User: This 64-residue minibinder is designed against the chemotaxis protein CheY from Sphingobium yanoikuyae. How does it sit?

Target: MNRSILVVEDDPVIAQLLVEMLEQAHYVVDGPHATLSDGVEAVARNMPAGAVLDIRLKREDVGLLADDLELYDIPYLFCSGDCQDFRVRPGG

Starting design: MKEIIIEYKILKSDLPELAEIIIEGFDYVKNNPSATVEISLTPVPDPDTGEPYVLIRQRIRQRQ

In silico complex, binder last:
């Protein structure tokens, strides 16, 4: 029984890292999706086994996606791409 | 409220181990419905070898 991992992330560096790590571990990835609305549509088409959601999407209507995931008992976690913020602030 | 912080350093050549941290996070949330999990990914070059690695900070928060 093979279910996908949903990835909703608009930072292409972080999205590529997430997809690469999951696929190399032999998980099927649904994404990356750059918007919450694409994520909602993805869940409607195929219920994933779990979801990784960009934490910056909390300022958008992430509640609709999270509500759907909770309704279907799909575990989800938030991910941030601190690497770009960390890299652009050297030493101060 | 409880907060647990776990930090990992994983070489990019070891990406499958990185994925297992995510999968374990799903299992944790499934077994602990009041918990939230945040993962921070910081890709950095290793200054000694030049091979990139990923710093992972996993923040688990749980209401009682």
């Amino acid at each position: 029984m093979n279910r996908s991992i949903l990835v909703v992330e608009d930072d292409p560096v972080i999205a590529q890292l997430l997809v690469e790590m999951l696929e190399q571990a032999h998980y099927v990835v649904d994404g990356p999706h750059a918007t919450l609305s694409d994520g909602v549509e993805a869940v409607a088409r195929n219920m994933p086994a779990g979801a990784v959601l960009d934490i910056r999407l909390k300022r958008e209507d992430v509640g609709l996606l999270a509500d759907d995931l909770e309704l279907y008992d799909i575990p989800y976690l938030f991910c941030s791409g601190d690497c770009q913020d960390f890299r652009v602030r050297p030493g101060g | 409220m409880k907060e647990i912080i776990i930090e990992y350093k994983i070489l990019k050549s070891d990406l499958p181990e990185l994925a297992e941290i995510i999968i374990e996070g799903f299992d944790y949330v499934k077994n602990n419905p009041s918990a939230t999990v945040e993962i921070s990914l910081t890709p950095v070059p290793d200054p000694d070898t030049g091979e990139p690695y990923v710093l992972i900070r996993q923040r688990i928060r749980q209401r009682q």

Advisor: Its first helix lies against the target's helix around Met21, with binder Phe26 reaching target Val52, Pro75 and Leu77. Its second strand forms backbone hydrogen bonds with target Phe78 and Ser80. All structures here are predictions, and every binding outcome is computed from them rather than measured.

User: What does Ile22→Leu/Val44→Ala/Pro45→Phe do to the binder?

Advisor: Predicted binding is essentially unchanged. Helix residue 22 goes from grazing the target to resting against its Met21, Leu22 and Leu77, while positions 44 and 45 stay off the interface. Binder Lys12 loses its salt bridge to target Glu20. The starting design remains the parent sequence.

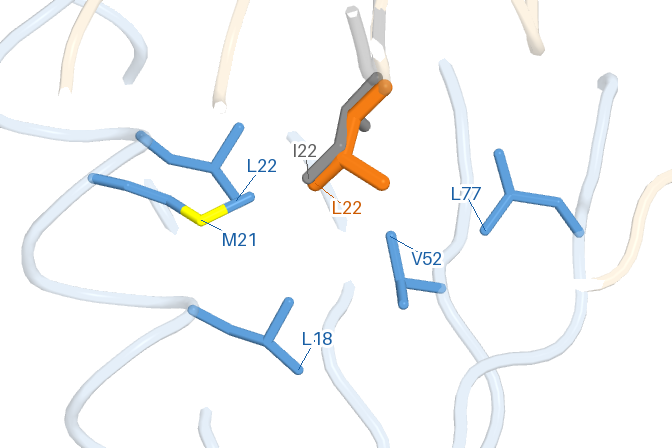
Ile22→Leu near target Met21, Leu22 and Leu77, with the old side chain gray, the new one orange and target residues blue. In every panel, a dashed line is a polar contact in that particular model; the text counts only contacts that most of the models share.

User: And Pro16→Lys?

Advisor: It leaves predicted binding about level. The helix proline touches target Gln24 and Ala25; lysine keeps only Ala25 and finds no charged partner. It is not retained.

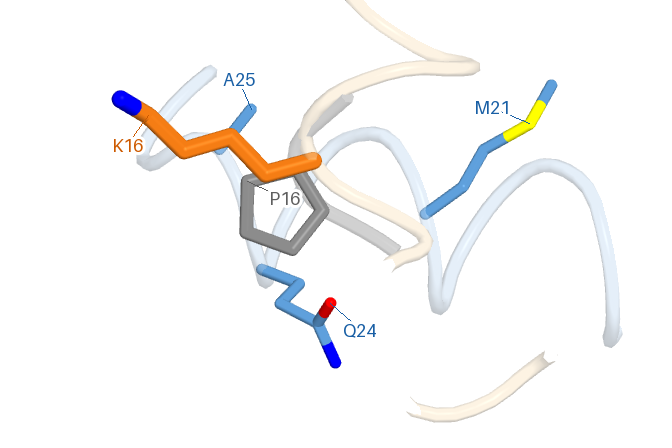
Pro16→Lys beside target Gln24 and Ala25.

User: What about Ile22→Leu alone?

Advisor: Predicted binding is improved, and this becomes the parent sequence. Leucine settles against target Met21 and Leu22, probably because branching farther from the backbone suits both the helix and this nonpolar patch. The replacements at 44 and 45 apparently offset that benefit earlier.

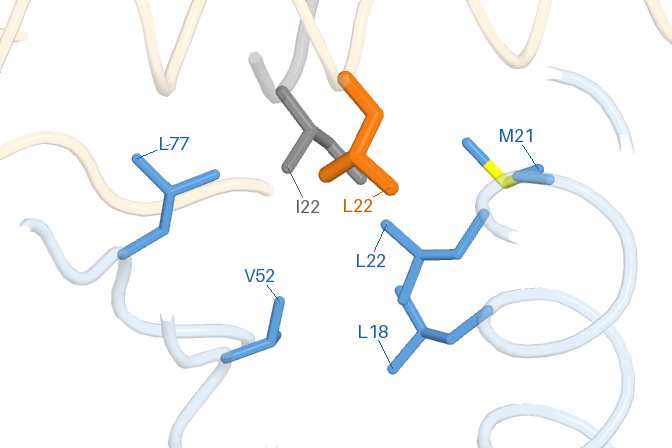
Ile22→Leu facing target Leu18, Met21 and Leu22.

User: How does Glu7→Pro fare?

Advisor: It is predicted to weaken binding and is dropped. Neither residue holds the target, but binder Ala19 loses target Met21 and binder Val29 loses target Leu77. Proline lacks a backbone NH and may distort the first strand, shifting the helix indirectly.

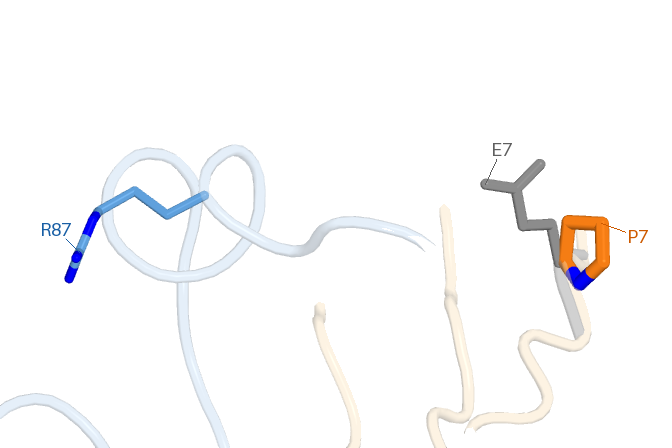
Glu7→Pro with target Arg87.

User: What happens with Leu22→Gln/Phe26→Ala/Ile39→Thr?

Advisor: The predicted loss is large, and the candidate has no reliable placement. In the parent sequence, which stays, Leu22 meets target Met21 and Leu22, Phe26 covers the patch around target Val52, and Ile39 touches target Leu77. Making these smaller or more polar plausibly strips away hydrophobic contact, though their shares cannot be separated.

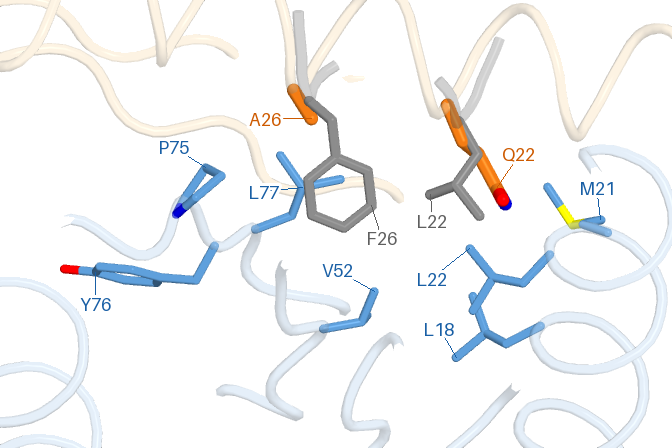
Phe26→Ala and Leu22→Gln, overlaid on the parent pose, near target Met21, Val52 and Leu77.

User: And Pro16→Thr/Thr42→His?

Advisor: Predicted binding holds steady, so neither is kept. Thr16 hydrogen-bonds to target Gln24, which proline simply touched, and His42 meets target Cys83, whereas threonine brushed target Asp85. New contacts need not bring a net benefit.

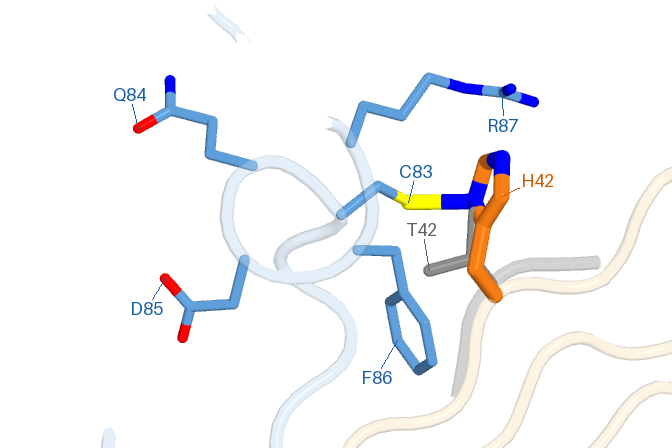
Thr42→His near target Cys83 and Asp85.

User: What does Leu41→Ile do?

Advisor: Predicted binding is sharply reduced, and leucine stays. From the second strand, it reaches target Ile14, Leu17, Leu18 and Met21. Isoleucine keeps target Leu18 and the backbone bond to target Ser80, and adds Cys79, but loses the rest. Branching beside the backbone seems to fit this pocket poorly, despite identical size.

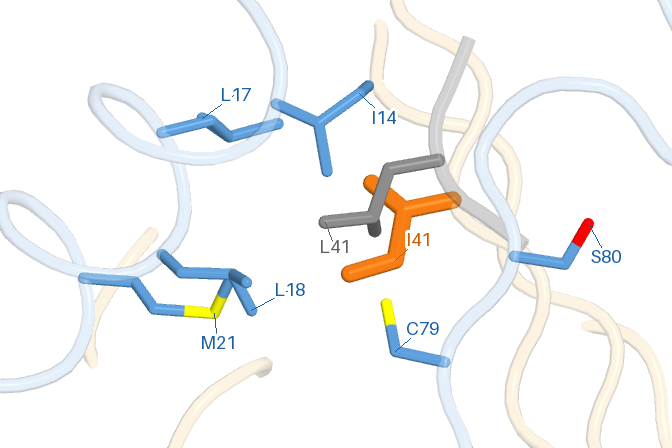
Leu41→Ile among target Ile14, Leu17, Leu18 and Met21.

User: How about Leu22→Phe/Arg63→His?

Advisor: That gives a predicted loss and is set aside. Phe22 spreads to target Leu18, Val52, Leu77 and Cys79, but neighboring binder helix residues lose target Gln24 and Ala25. His63 also gives up arginine's salt bridge to target Glu70. A displaced helix, the missing charge or both could be responsible.

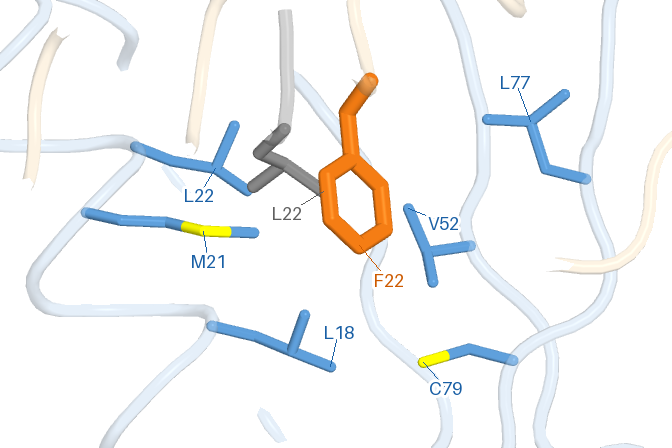
Leu22→Phe among target Leu18, Met21, Val52 and Leu77.

User: And Ala19→Val/Tyr53→Phe/Val54→Ser?

Advisor: These are predicted to weaken binding greatly, leaving no dependable pose, and are discarded. Binder Ala19 sits close against target Met21 and Gln24, where valine may crowd. Serine removes third-strand Val54's nonpolar side chain from target Leu17, while binder Tyr53 has no lasting contact to lose. No single cause is isolated.

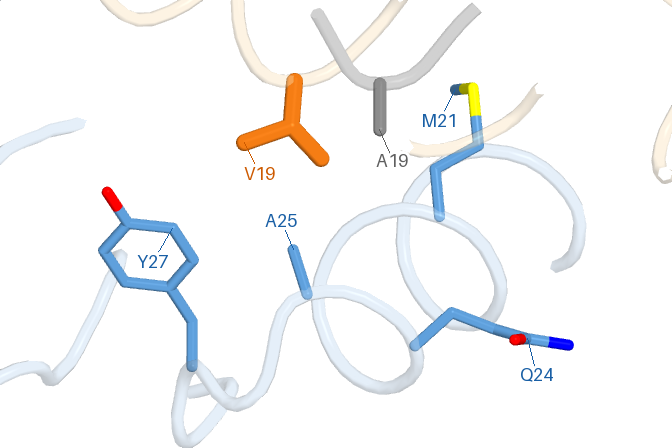
Ala19→Val near target Met21 and Gln24.

User: What comes of Lys12→Arg/Ile23→Val/Glu51→Lys?

Advisor: A predicted gain, and all three enter the parent sequence. Lys12 has no firm contact in the previous parent, but Arg12 reaches from its loop to lie along target Leu17 and form a salt bridge with target Glu20. Val23 only skims target Ala25 and Tyr27, which isoleucine leaned on, and position 51 stays clear. Arginine is a plausible contributor, though untested alone.

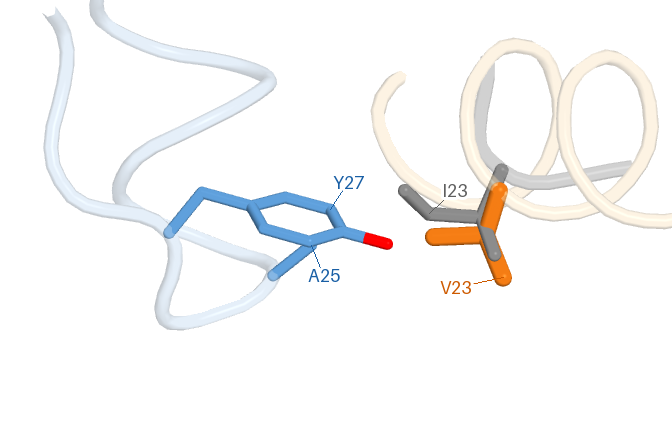
Ile23→Val beside target Ala25 and Tyr27.

User: And Glu38→Trp/Ser40→Gln, in the second strand?

Advisor: Predicted binding is about the same, so the parent sequence stands. Like glutamate, Trp38 touches target Phe78 and hydrogen-bonds to target Ser80, but it trades target Ile55 for Cys79. Position 40 remains marginal. The extra bulk seems merely to redistribute contact.

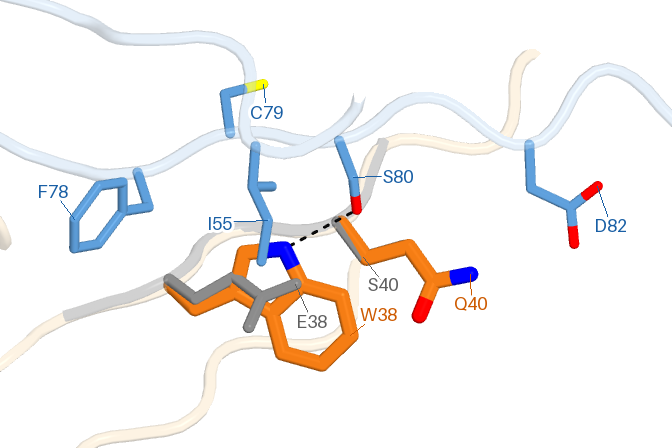
Glu38→Trp and Ser40→Gln near target Ile55, Phe78 and Ser80.

User: What about Met1→Pro/Thr49→Leu?

Advisor: The pair is predicted to strengthen binding and is carried forward. Neither loop position engages the target before or after. Binder Ser40 gains a hydrogen bond to target Ser80, but the contacts do not explain how these replacements help.

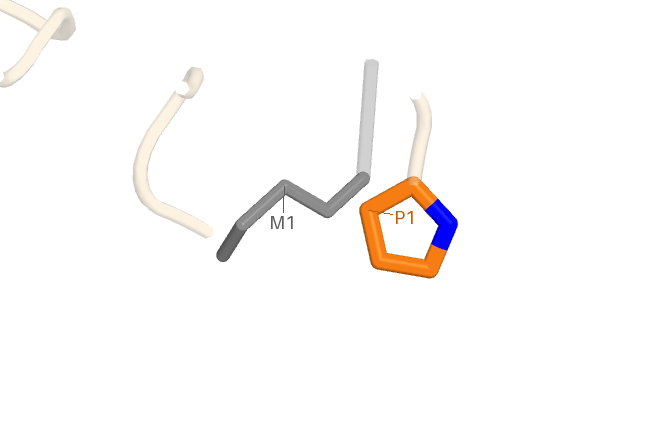
Met1→Pro, with no target residue close enough to draw.

User: And Glu24→Asp?

Advisor: Predicted binding is effectively unchanged, and glutamate stays. This helix position keeps its charge and remains off the interface with either side chain.

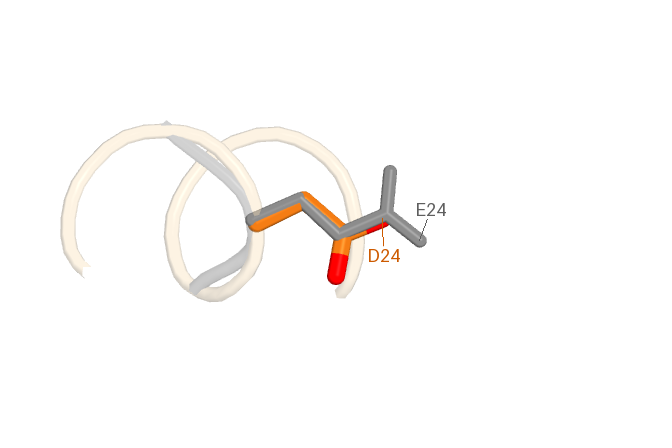
Glu24→Asp, with no target residue near enough to show.

User: What does Leu22→Ile do in this parent sequence?

Advisor: Predicted binding is reduced, so leucine remains. It contacts target Leu18, Met21 and Leu22, while isoleucine retains only Met21. This agrees with the earlier forward replacement and suggests that shape matters here beyond hydrophobicity.

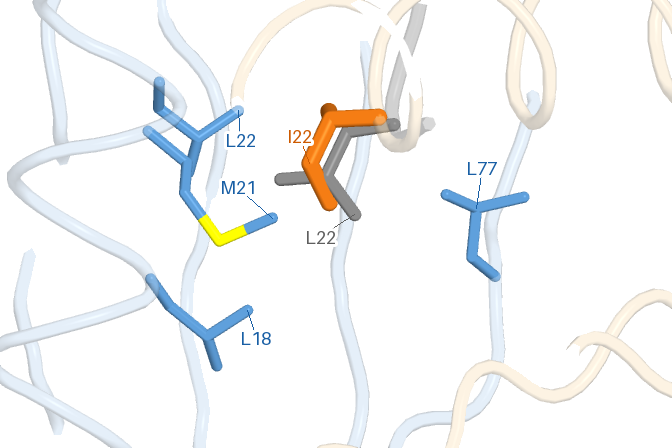
Leu22→Ile facing target Leu18, Met21 and Leu22.

User: How does Phe26→Asp fare?

Advisor: It brings a large predicted loss, with no trustworthy docked arrangement, and is rejected. The ring lies against target Ile5, Gly50, Ala51, Val52, Pro75 and Leu77. Aspartate would leave that nonpolar surface poorly covered and put a charge against it, which likely explains the result.

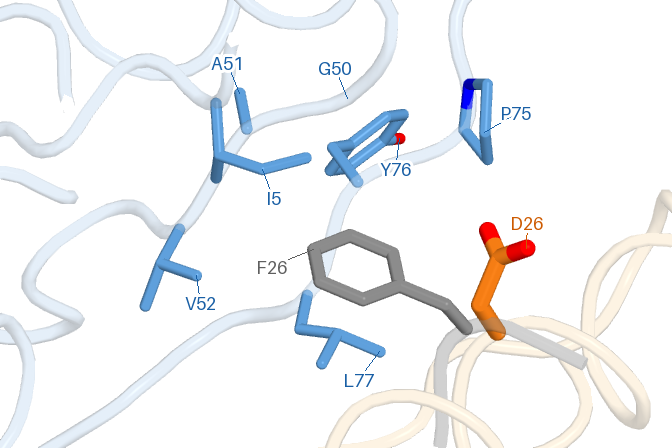
Phe26→Asp, overlaid on the parent pose, near target Ile5, Val52, Pro75 and Leu77.

User: And Leu15→Phe/Val23→Thr/Ile39→Met?

Advisor: Predicted binding is greatly reduced, and none is adopted. Phe15 adds target Met21 to leucine's contacts with target Glu20 and Gln24, Thr23 hydrogen-bonds to target Tyr27, and Met39 preserves the strand pairing. However, binder Ala19 shifts off target Met21 and Gln24, and binder Leu22 loses target Leu18. The helix may sit less snugly, but no one replacement can be blamed.

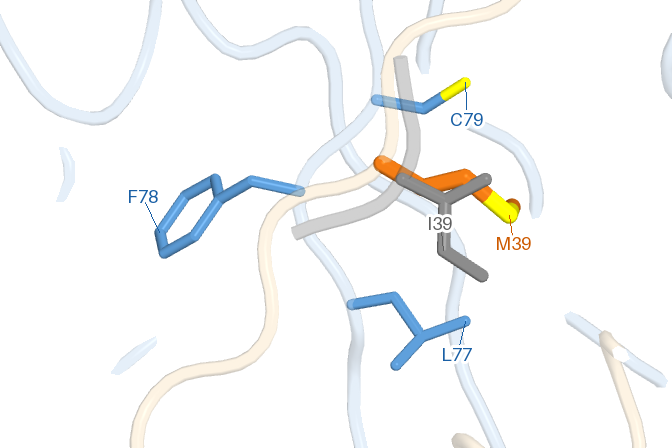
Ile39→Met beside target Leu77, Phe78 and Cys79.

User: Which design comes out best overall?

Advisor: The one carrying Met1→Pro/Lys12→Arg/Ile22→Leu/Ile23→Val/Thr49→Leu/Glu51→Lys, with a large predicted gain over the start and a confidently modelled interface.

Final design: PKEIIIEYKILRSDLPELAEILVEGFDYVKNNPSATVEISLTPVPDPDLGKPYVLIRQRIRQRQ

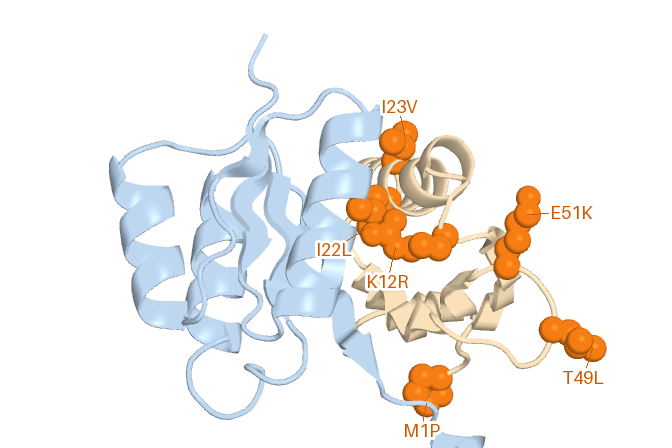
The final complex, with the target pale blue, the binder pale orange and side chains differing from the start as orange spheres.

User: So what does this target want from a binder?

Advisor: The predictions favor well-fitted hydrophobic side chains beside a paired strand. Single replacements support leucine at binder positions 22 and 41, against the target's Leu18 and Met21 surface, and a large nonpolar residue, here phenylalanine, at 26, against target Val52, Pro75 and Leu77. The backbone of binder residues 37, 39 and 41 pairs with target Phe78, Ser80 and Asp82.

With less certainty, since they changed only in groups, the predictions favor a small Ala19, a nonpolar Val54, and binder arginines at 12 and 63 opposite target Glu20 and Glu70. Binder positions 16, 24, 38, 40 and 42 tolerate the replacements tried. The predictions argue against isoleucine at 22 or 41, aspartate at 26, and proline at 7 in the binder's first strand.